# OsmC minibinder: design run notes

The target is the osmotically inducible protein OsmC from Synechococcales, and the binder is a 66-residue minibinder.

Target sequence: MTSRTFQFRLRSSQGGPELTSQSVELERLSEEGDWQPQNPSLSTPPFRLHLIALLLCLHVHLISEARERQIPLQQVLADLSVTVSNSWDLEAVVAAFQLRLDPGASAEARAHASDEAIGAMRQRMQHSPVPRNRPAAVPMTLTIALQN

Starting binder sequence: DEEEEFLEELKFFRIESPFLAQALVFAILYFKGNGGNNKFSDEEFEKLYKELEKKFKKYKKKLEKQ

Predicted complex (target, then binder):
């Protein structure tokens, strides 16, 4: 029995009180073990494009919750690993987000990234449109960690 | 090679789902919008959605000939 794993990583940076995007880089791990830049387009294979949409949906809703809570977010590092059967059925989704706050932010602003806020962020991401429309039997493990 | 992967994935993929098609368009537009900074108009969304449908329709015909 052969399953397939798709691995993506995303790096983004934000600035200002609206958490305006300054950069977004997406890479996929090739069969040869090399991380390759991804530029989604009409030529991107559709299942792969769907997995990219999953990661981006999680990312957009993470940023939206952080913005609403006035979290002084500076950088996001995300890893997505998806296991797929040889018949192209989703088997498992693992997503890990690492958040870096603006080092110049006040203690008051940094306190907005409370455990309660992180929990709300996780809930919002899990119930966002693309993740919630995955087949019910497919487990998703979603972790969010603050980094120094 | 890449075309072969596209055709194989298309066999599995039901593009006629409105939600799924919108998710694919979202992924493409996200990067065109500089990581979500720029709003994309309903016209841009509709245009890309039609292009996606046209491409999938073309490739489905290609699969039927095989």

Nobody has measured binding for any of these designs; the structures and the effects described below were all computed by a structure prediction model.

1. The first candidate carried E9K, tried on the starting design, which served as the first template. The E9K variant binds the target worse, probably. Glu9 sits in the binder's first helix. In the template it packed against Pro45, Pro46, Phe47 and Trp88 of the target, and its side chain hydrogen-bonded to the backbone of the target's Phe47 and Arg48. The model could not place Lys9 with any confidence, so none of those contacts could be counted on. A likely reason is charge: lysine brings a positive group close to the target's Arg48, where the glutamate had been negative. The template stayed as it was.

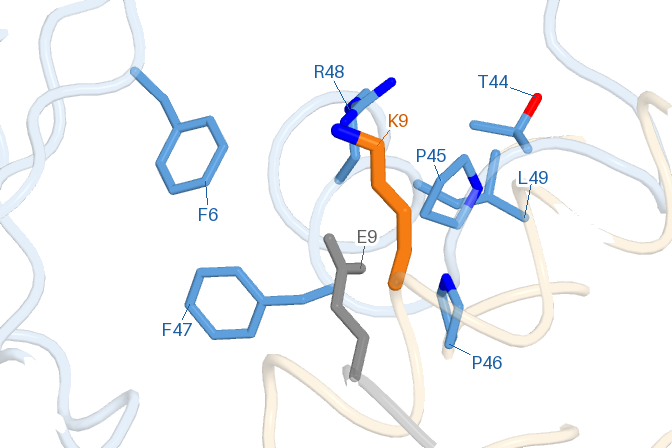
Close-up of E9K laid onto the earlier design's pose, with the old side chain in gray, the new one in orange and target residues including Pro45, Pro46, Phe47 and Arg48 in blue. Only one of the repeated predictions is pictured each time, with dashes for its possible hydrogen bonds; the description keeps to bonds found in a majority of the models.

2. The next candidate combined F6W + L24M. Here's what F6W + L24M does to this binder: by the model's estimate, it raises affinity by a large margin. Phe6, in helix 1, had packed on the target's Ser43, Thr44, Pro45 and Pro46. Trp6 kept the two prolines and added side-chain hydrogen bonds to the backbone of Leu42 and Thr44. Position 24, in helix 2, touched the target's Leu49 and His50 both before and after. Nearby, the binder's Glu2 gained a hydrogen bond to Ser43. Tryptophan's ring can hydrogen-bond where phenylalanine's cannot, which probably helped, but the two mutations were never separated. Both were carried into the template.

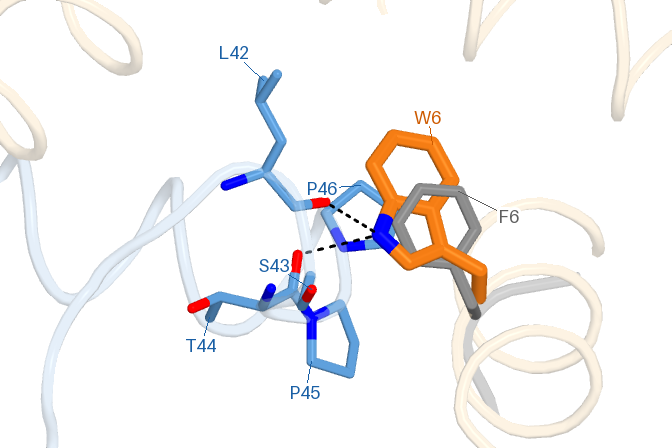
Close-up of F6W with the target's Leu42, Ser43, Thr44, Pro45 and Pro46.

3. This candidate tested Y30F. What Y30F produces, where the target is concerned, is predicted to be roughly unaltered binding. Tyr30 lies in helix 2, where it packed on the target's Leu56 and Val60 and hydrogen-bonded to His59. Phe30 has no hydroxyl, so that bond went; the ring now packed on Val24 and Leu56. The binder's Asn34 also lost a backbone hydrogen bond to the target's Ser21. The aromatic ring that remained may have made up for much of this. The template was not changed.

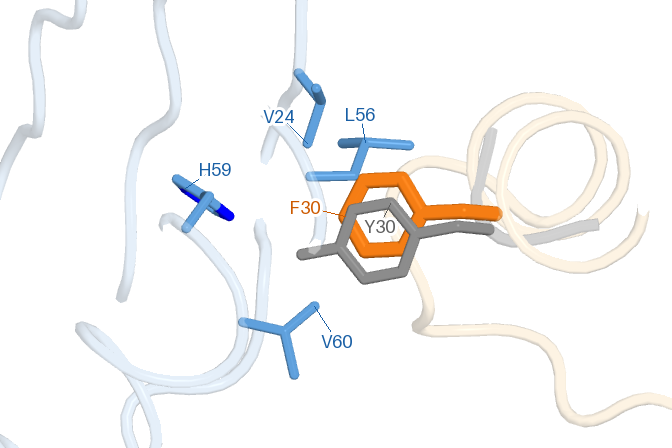
Close-up of Y30F with the target's Val24, Leu56, His59 and Val60.

4. Next came F26W, also in helix 2. As a result of F26W, affinity toward the target is gained, according to the prediction. In the template Phe26 packed only on the target's Val60; Trp26 reached Leu56, Cys57 and Val60. The surroundings changed both ways: the side chain of Asn34 picked up a hydrogen bond to the backbone of the target's Val24, while that of Asn37 lost one to the backbone of Ser21. The larger aromatic surface, covering more of a greasy patch, is the likeliest reason. F26W joined the template.

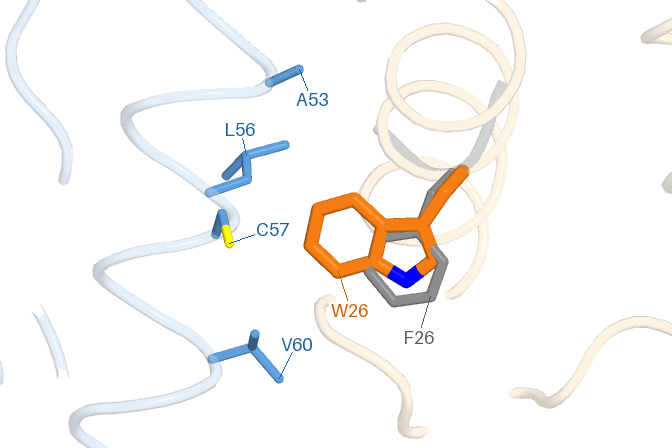
Close-up of F26W with the target's Ala53, Leu56, Cys57 and Val60.

5. Y30F was then tried again, this time with Trp26 in place. The Y30F variant binds the target worse, probably. Phe30 packed on the target's Val24, Leu56 and Val60, one more residue than Tyr30 had, but the hydrogen bond to His59 was lost again. Asn34 lost its hydrogen bonds to the target's Ser21, Gln22 and Val24, while Asn37 regained one to the backbone of Ser21. Losing a polar partner for His59 may be part of the cost. The contacts don't settle why the same mutation had made little difference on the earlier template. Tyr30 stayed.

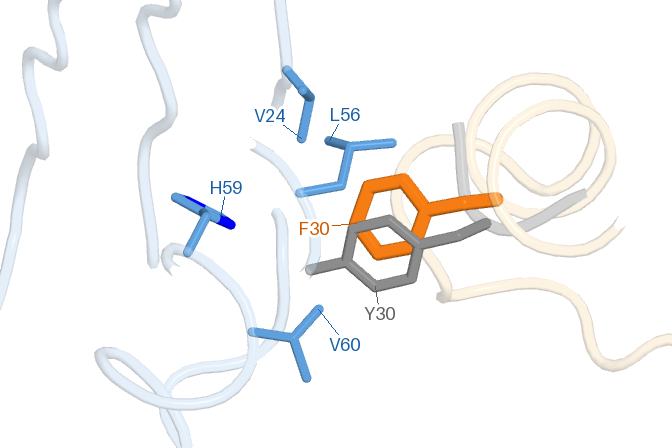
Close-up of Y30F on the later template, with the target's Val24, Leu56, His59 and Val60.

6. This candidate paired E9M + K55A. Here's what E9M + K55A does to this binder: it lowers affinity, and by a lot, in the model's ranking. Glu9 had by now gained a salt bridge with the target's Arg48, on top of its hydrogen bonds to the backbone of Phe47 and Arg48. Met9 kept only packing, on Pro46, Phe47 and His50. In helix 3, Lys55 had hydrogen-bonded through its side chain to the backbone of the target's Leu42, and Ala55 made no steady contact. Both mutations removed a charged side chain that had a partner, which probably hurt, though the shares can't be divided. Neither was kept.

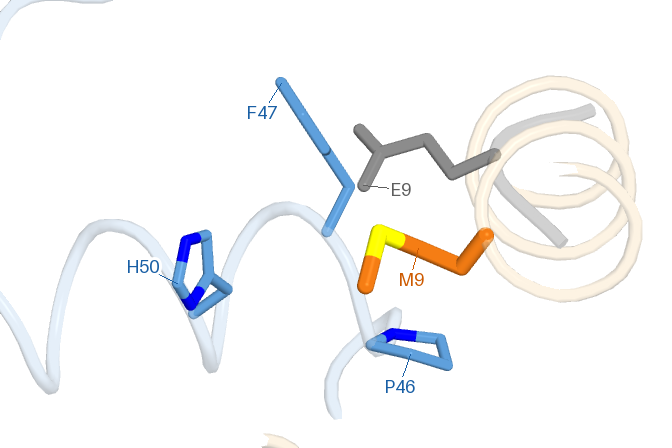
Close-up of E9M, with the old binder laid onto the new pose, and the target's Pro46, Phe47 and His50.

7. F31M was tried next, in helix 2. What F31M produces, where the target is concerned, is about the same binding, as far as the model can tell. Phe31 had packed on the target's Val24, Leu26, Asn39 and Pro40. Met31 held on to Val24 and Pro40, let go of Leu26 and Asn39, and touched Leu56 instead. Both side chains are large and non-polar, which may be why the swap cost so little. The template kept Phe31.

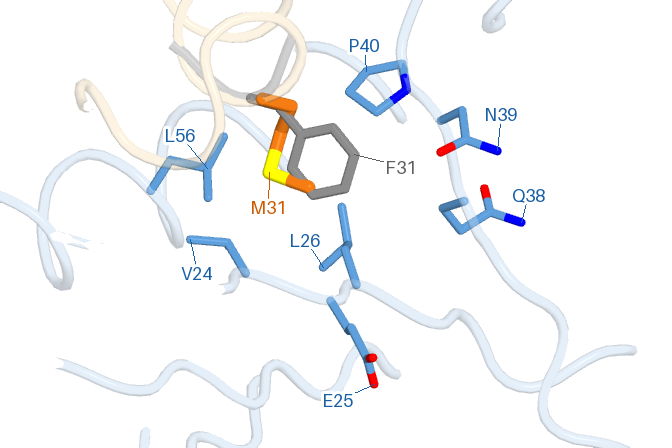
Close-up of F31M with target residues including Val24, Leu26, Asn39, Pro40 and Leu56.

8. The candidate here was F13L, in the loop after helix 1. As a result of F13L, affinity toward the target is neither gained nor lost to any clear degree, the model suggests. Phe13 had packed on the target's Pro46, Phe47 and His50; the smaller Leu13 kept the first two and lost His50. The neighboring Arg14 gained a salt bridge with the target's Asp89. Leucine is still greasy enough to cover Pro46 and Phe47, which is probably why little changed. Phe13 stayed in the template.

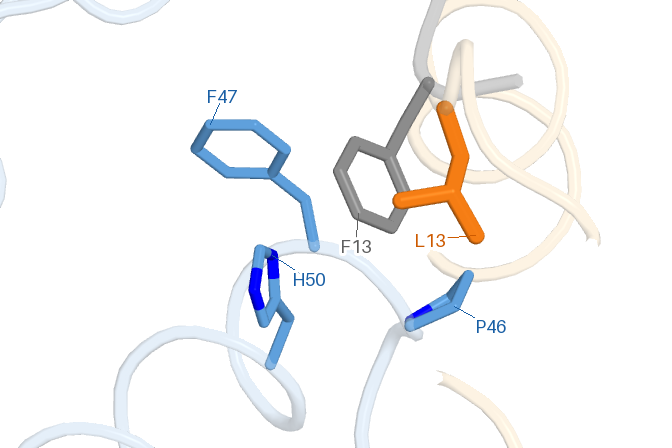
Close-up of F13L with the target's Pro46, Phe47 and His50.

9. E16V changed another loop residue, just ahead of helix 2. The E16V variant binds the target better, probably. Neither Glu16 nor Val16 made steady contact with the target, so any benefit has to be indirect. Elsewhere, the binder's Glu8 gained hydrogen bonds to the target's Trp88, one of them through its backbone, and Glu9 now also packed on the target's Phe6. Against that, Glu2 lost its contacts with Ser43, and Met24 lost Pro46. The contacts don't show how position 16 would cause any of this. E16V was carried forward.

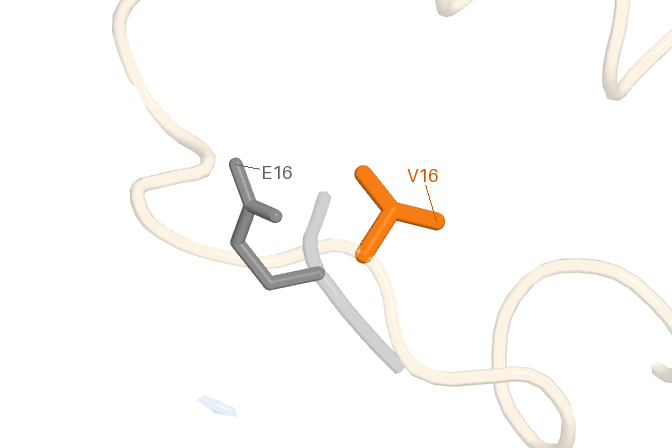
Close-up of E16V, where no target residue is close enough to be drawn.

10. This candidate made three changes in helix 1: E5G + W6F + E9H. Here's what E5G + W6F + E9H does to this binder: predicted affinity drops sharply. Glu5 had formed a salt bridge with the target's Arg48, Trp6 had hydrogen-bonded to the backbone of Leu42 and Thr44 and packed on Pro45 and Pro46, and Glu9 had both bonded to Arg48 and packed widely around it. None of the replacements made steady contact, and the whole binder shifted in its pose. Removing two negative charges facing Arg48 is a plausible part of the problem, but the three mutations can't be told apart. The template was left alone.

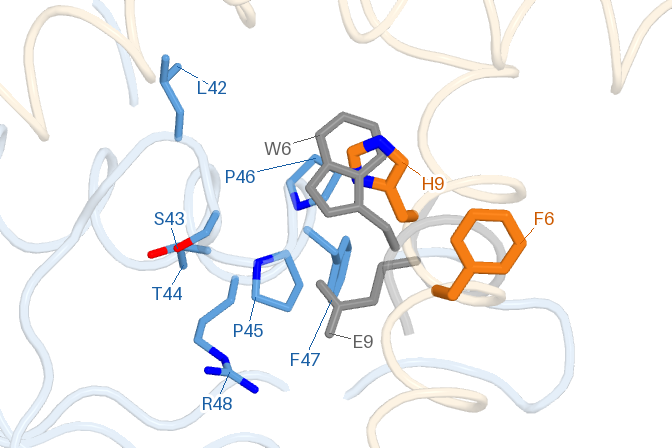
Close-up of W6F and E9H with target residues including Leu42, Thr44, Pro45, Pro46, Phe47 and Arg48.

11. Q22S altered the binder's own Gln22, in helix 2. What Q22S produces, where the target is concerned, is little or no change in expected binding. Neither glutamine nor serine made steady contact with the target. Small differences appeared elsewhere: Met24 packed on the target's Pro46 again, and Phe31 lost Ile52. A swap between two polar residues away from the interface would be expected to matter little. It was not adopted.

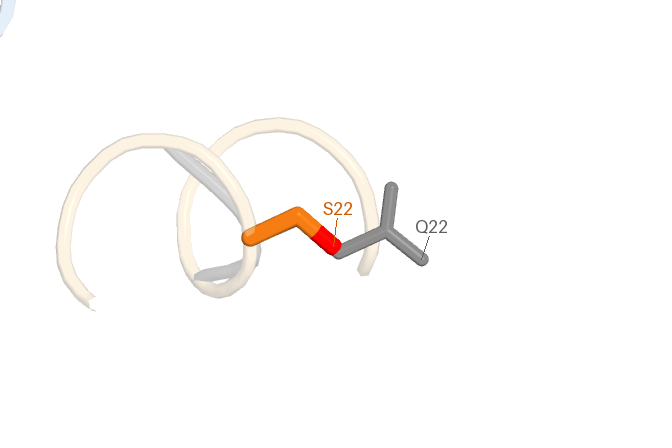
Close-up of Q22S, where no target residue is close enough to be drawn.

12. Here helix 2 took three mutations together, M24Y + W26M + I28Y. As a result of M24Y + W26M + I28Y, affinity toward the target is lost, and heavily, in the model's view. In the template Met24 packed on the target's Leu49 and His50, Trp26 on Leu56, Cys57 and Val60, and Ile28 on Pro40, Ser41, Leu42 and Leu49. None of the three new side chains could be placed with confidence. Two bulky tyrosines may not fit where slimmer side chains had packed, but which change did the damage is unknown. All three were dropped.

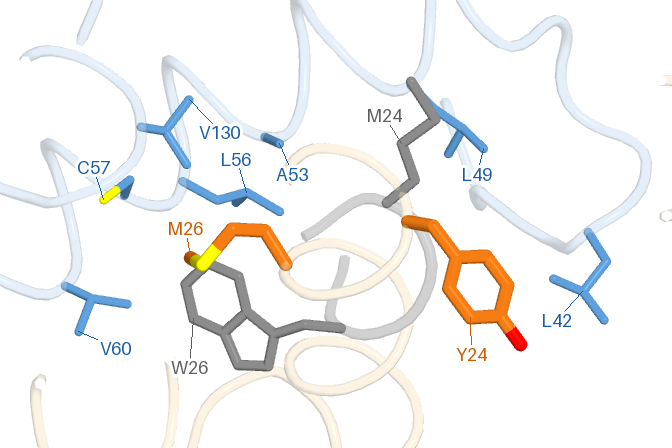
Close-up of M24Y and W26M with target residues including Leu49, Leu56, Cys57 and Val60.

13. Another helix 2 combination followed, L20I + A21I + F31M. The L20I + A21I + F31M variant binds the target better, probably. Leu20 had packed on the target's Pro135, a contact Ile20 did not keep, and position 21 touched nothing on the target before or after. Met31 packed on Val24, Pro40 and Leu56, giving up Leu26 and Ile52. Tyr30 regained its hydrogen bond to His59, and Met24 packed on Pro46. F31M alone had made little difference on an earlier template, so the gain may depend on the isoleucines or on the combination; the contacts don't say. All three entered the template.

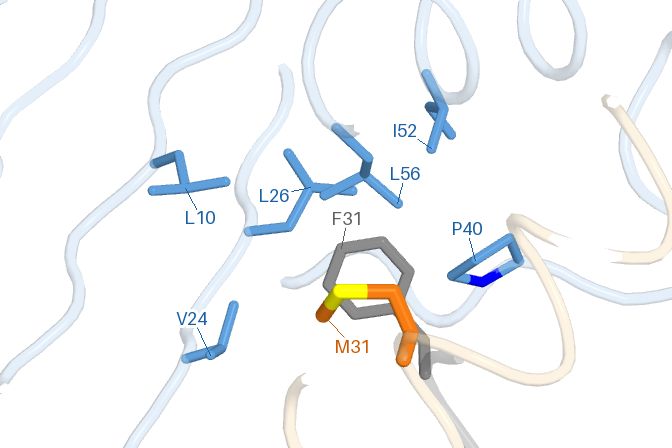
Close-up of F31M with target residues including Val24, Leu26, Pro40, Ile52 and Leu56.

14. A23I was tested on that new template. Here's what A23I does to this binder: it keeps affinity about unchanged, by prediction. Ala23, in helix 2, had only grazed the target's Ala53 and Val130, and Ile23 packed properly on both. Meanwhile the binder's Asn37 stopped packing on Ser21. The extra greasy contact is what a larger side chain would be expected to give, yet it brought no clear benefit. The template kept Ala23.

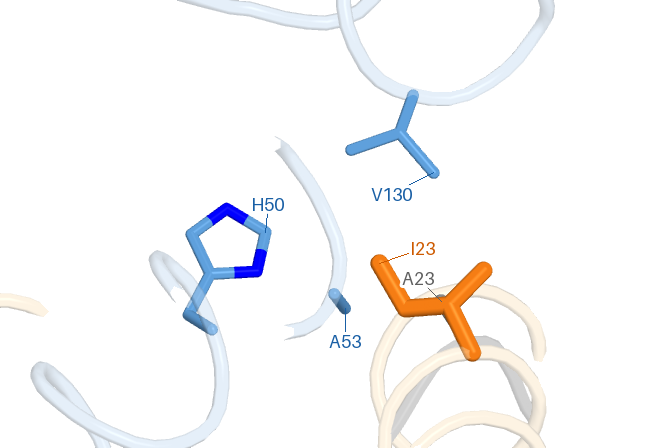
Close-up of A23I with the target's His50, Ala53 and Val130.

15. F19E + E51L came next. What F19E + E51L produces, where the target is concerned, is modelled as much the same binding. Phe19, at the start of helix 2, had packed on the target's Pro129, Val130 and Asn133; Glu19 made no steady contact there. Position 51, in helix 3, packed on Leu42 as either glutamate or leucine. Leucine suits a greasy neighbor, so it may have offset the loss at position 19, or Phe19 may simply matter little. Neither mutation was taken up.

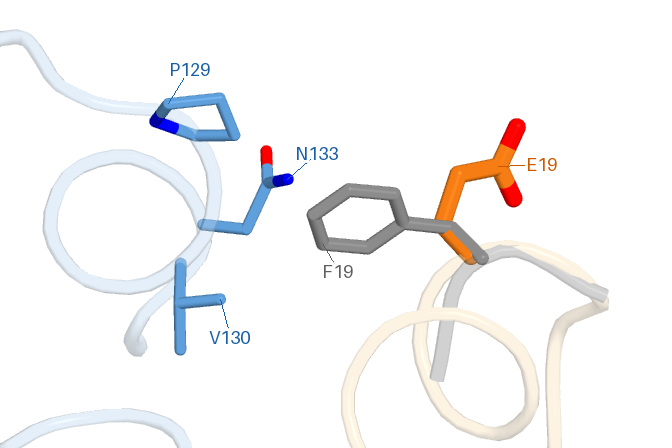
Close-up of F19E with the target's Pro129, Val130 and Asn133.

16. The candidate here was M24I + I28T + K55R. As a result of M24I + I28T + K55R, affinity toward the target is lost, with a large predicted drop. Ile24 kept Leu49 and His50 but not Pro46. Thr28 packed only on Ser41, where Ile28 had also covered Pro40, Leu42 and Leu49. Arg55 kept the side-chain hydrogen bond to the backbone of Leu42. The smaller, more polar threonine is therefore a reasonable suspect, though no variant isolated it. The template stayed put.

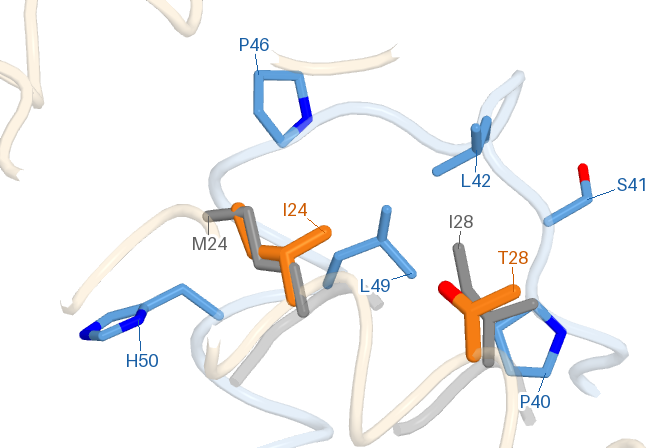
Close-up of M24I and I28T with the target's Pro40, Ser41, Leu42, Pro46, Leu49 and His50.

17. M24Q looked at position 24 by itself. The M24Q variant binds the target about equally, probably. Met24 had packed on the target's Pro46, Leu49 and His50. Gln24 still packed on Leu49 and His50, and its side chain added hydrogen bonds to His50 and to the backbone of Pro46. Elsewhere, Glu5 lost its salt bridge with Arg48. Glutamine is about as long as methionine, so it may have traded greasy contact for polar contact at little net cost. Met24 was retained.

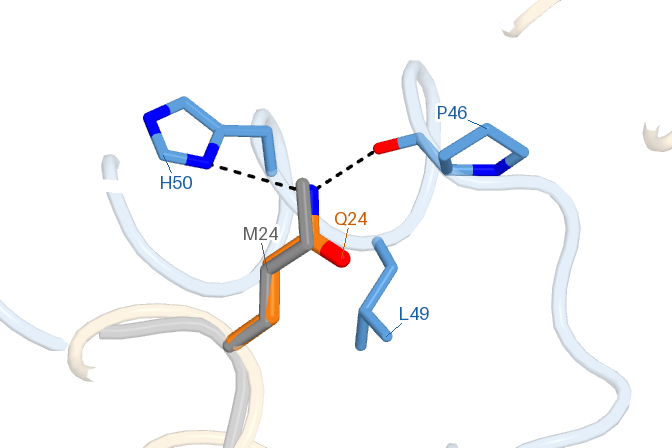
Close-up of M24Q with the target's Pro46, Leu49 and His50.

18. F13T returned to the loop position after helix 1. Here's what F13T does to this binder: it lowers affinity, the model predicts. Phe13 had packed on the target's Pro46, Phe47 and His50, whereas Thr13 made only faint contact with the first two. Arg14 gained a salt bridge with Asp89, as it had with F13L, but Glu5 lost its salt bridge with Arg48. Threonine is small and partly polar, so it probably covers this greasy spot poorly where leucine had managed. Phe13 was kept.

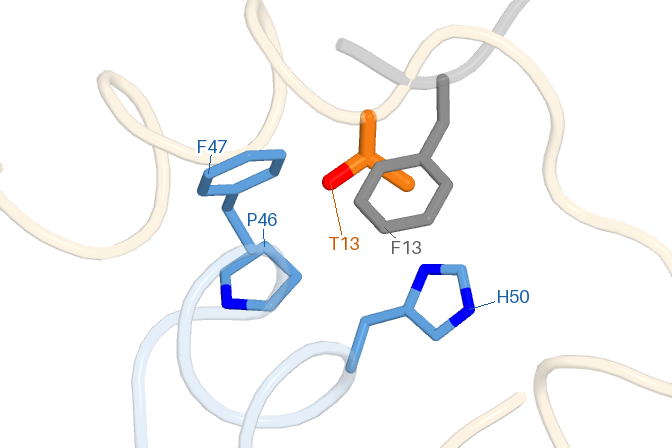
Close-up of F13T with the target's Pro46, Phe47 and His50.

19. The last candidate joined E9M + L10M + I28E. What E9M + L10M + I28E produces, where the target is concerned, is much weaker binding, if the model is right. Glu9 had held its salt bridge with the target's Arg48 and its wide packing, Leu10 had only skimmed Pro46, and Ile28 had covered Pro40, Ser41, Leu42 and Leu49. No new side chain could be placed with confidence. Losing a charge beside Arg48 and putting one into a mostly greasy pocket would both be expected to hurt, but their shares are unknown.

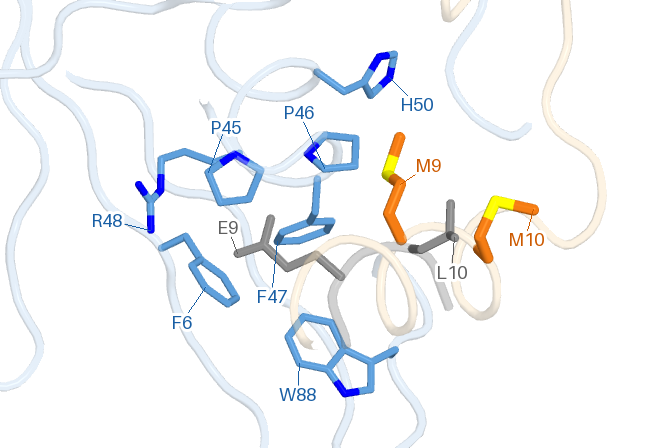
Close-up of E9M and L10M with target residues including Pro45, Pro46, Phe47, Arg48 and Trp88.

The overall best was therefore the template set in the thirteenth trial, carrying F6W, E16V, L20I, A21I, L24M, F26W and F31M. It is predicted to bind far better than the starting design.

Final binder sequence: DEEEEWLEELKFFRIVSPFIIQAMVWAILYMKGNGGNNKFSDEEFEKLYKELEKKFKKYKKKLEKQ

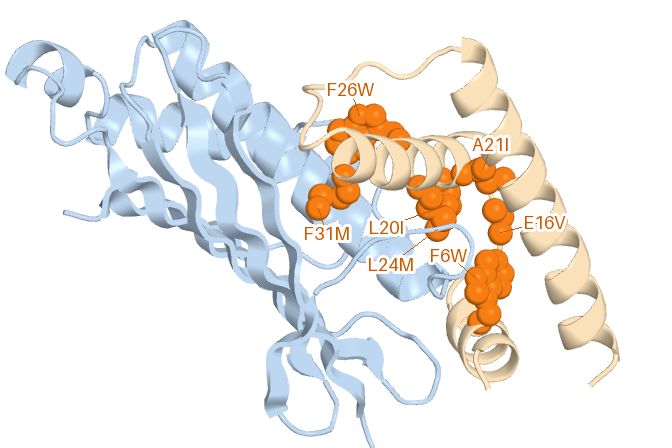
The whole final complex, with the target in pale blue, the binder in pale orange and the side chains that differ from the start as orange spheres.

What the predictions favor against this target is a negative charge facing Arg48 and greasy side chains around it. Glu9 is the clearest case: lysine alone ranked worse, and methionine and histidine appeared only in combinations that fell far behind. Position 6 seems to want tryptophan, though its gain came together with Met24. Position 13 needs a greasy side chain; phenylalanine or leucine served, threonine did not.

Along helix 2, Trp26 is favored over phenylalanine on the patch of Leu56, Cys57 and Val60. Tyr30 is the safer choice beside His59. Ile28 is best left alone, since tyrosine, threonine and glutamate there all appeared in heavily losing combinations. Position 24 accepted methionine or glutamine, and position 31 phenylalanine or methionine. In helix 3, a long, positively charged side chain at position 55 can reach the backbone of Leu42, though its worth was never isolated.

What to avoid is a positive charge at position 9, a small polar residue at position 13 and, more tentatively, polar or bulkier replacements at position 28. Val16 is a reminder that a residue off the interface can still shift the prediction.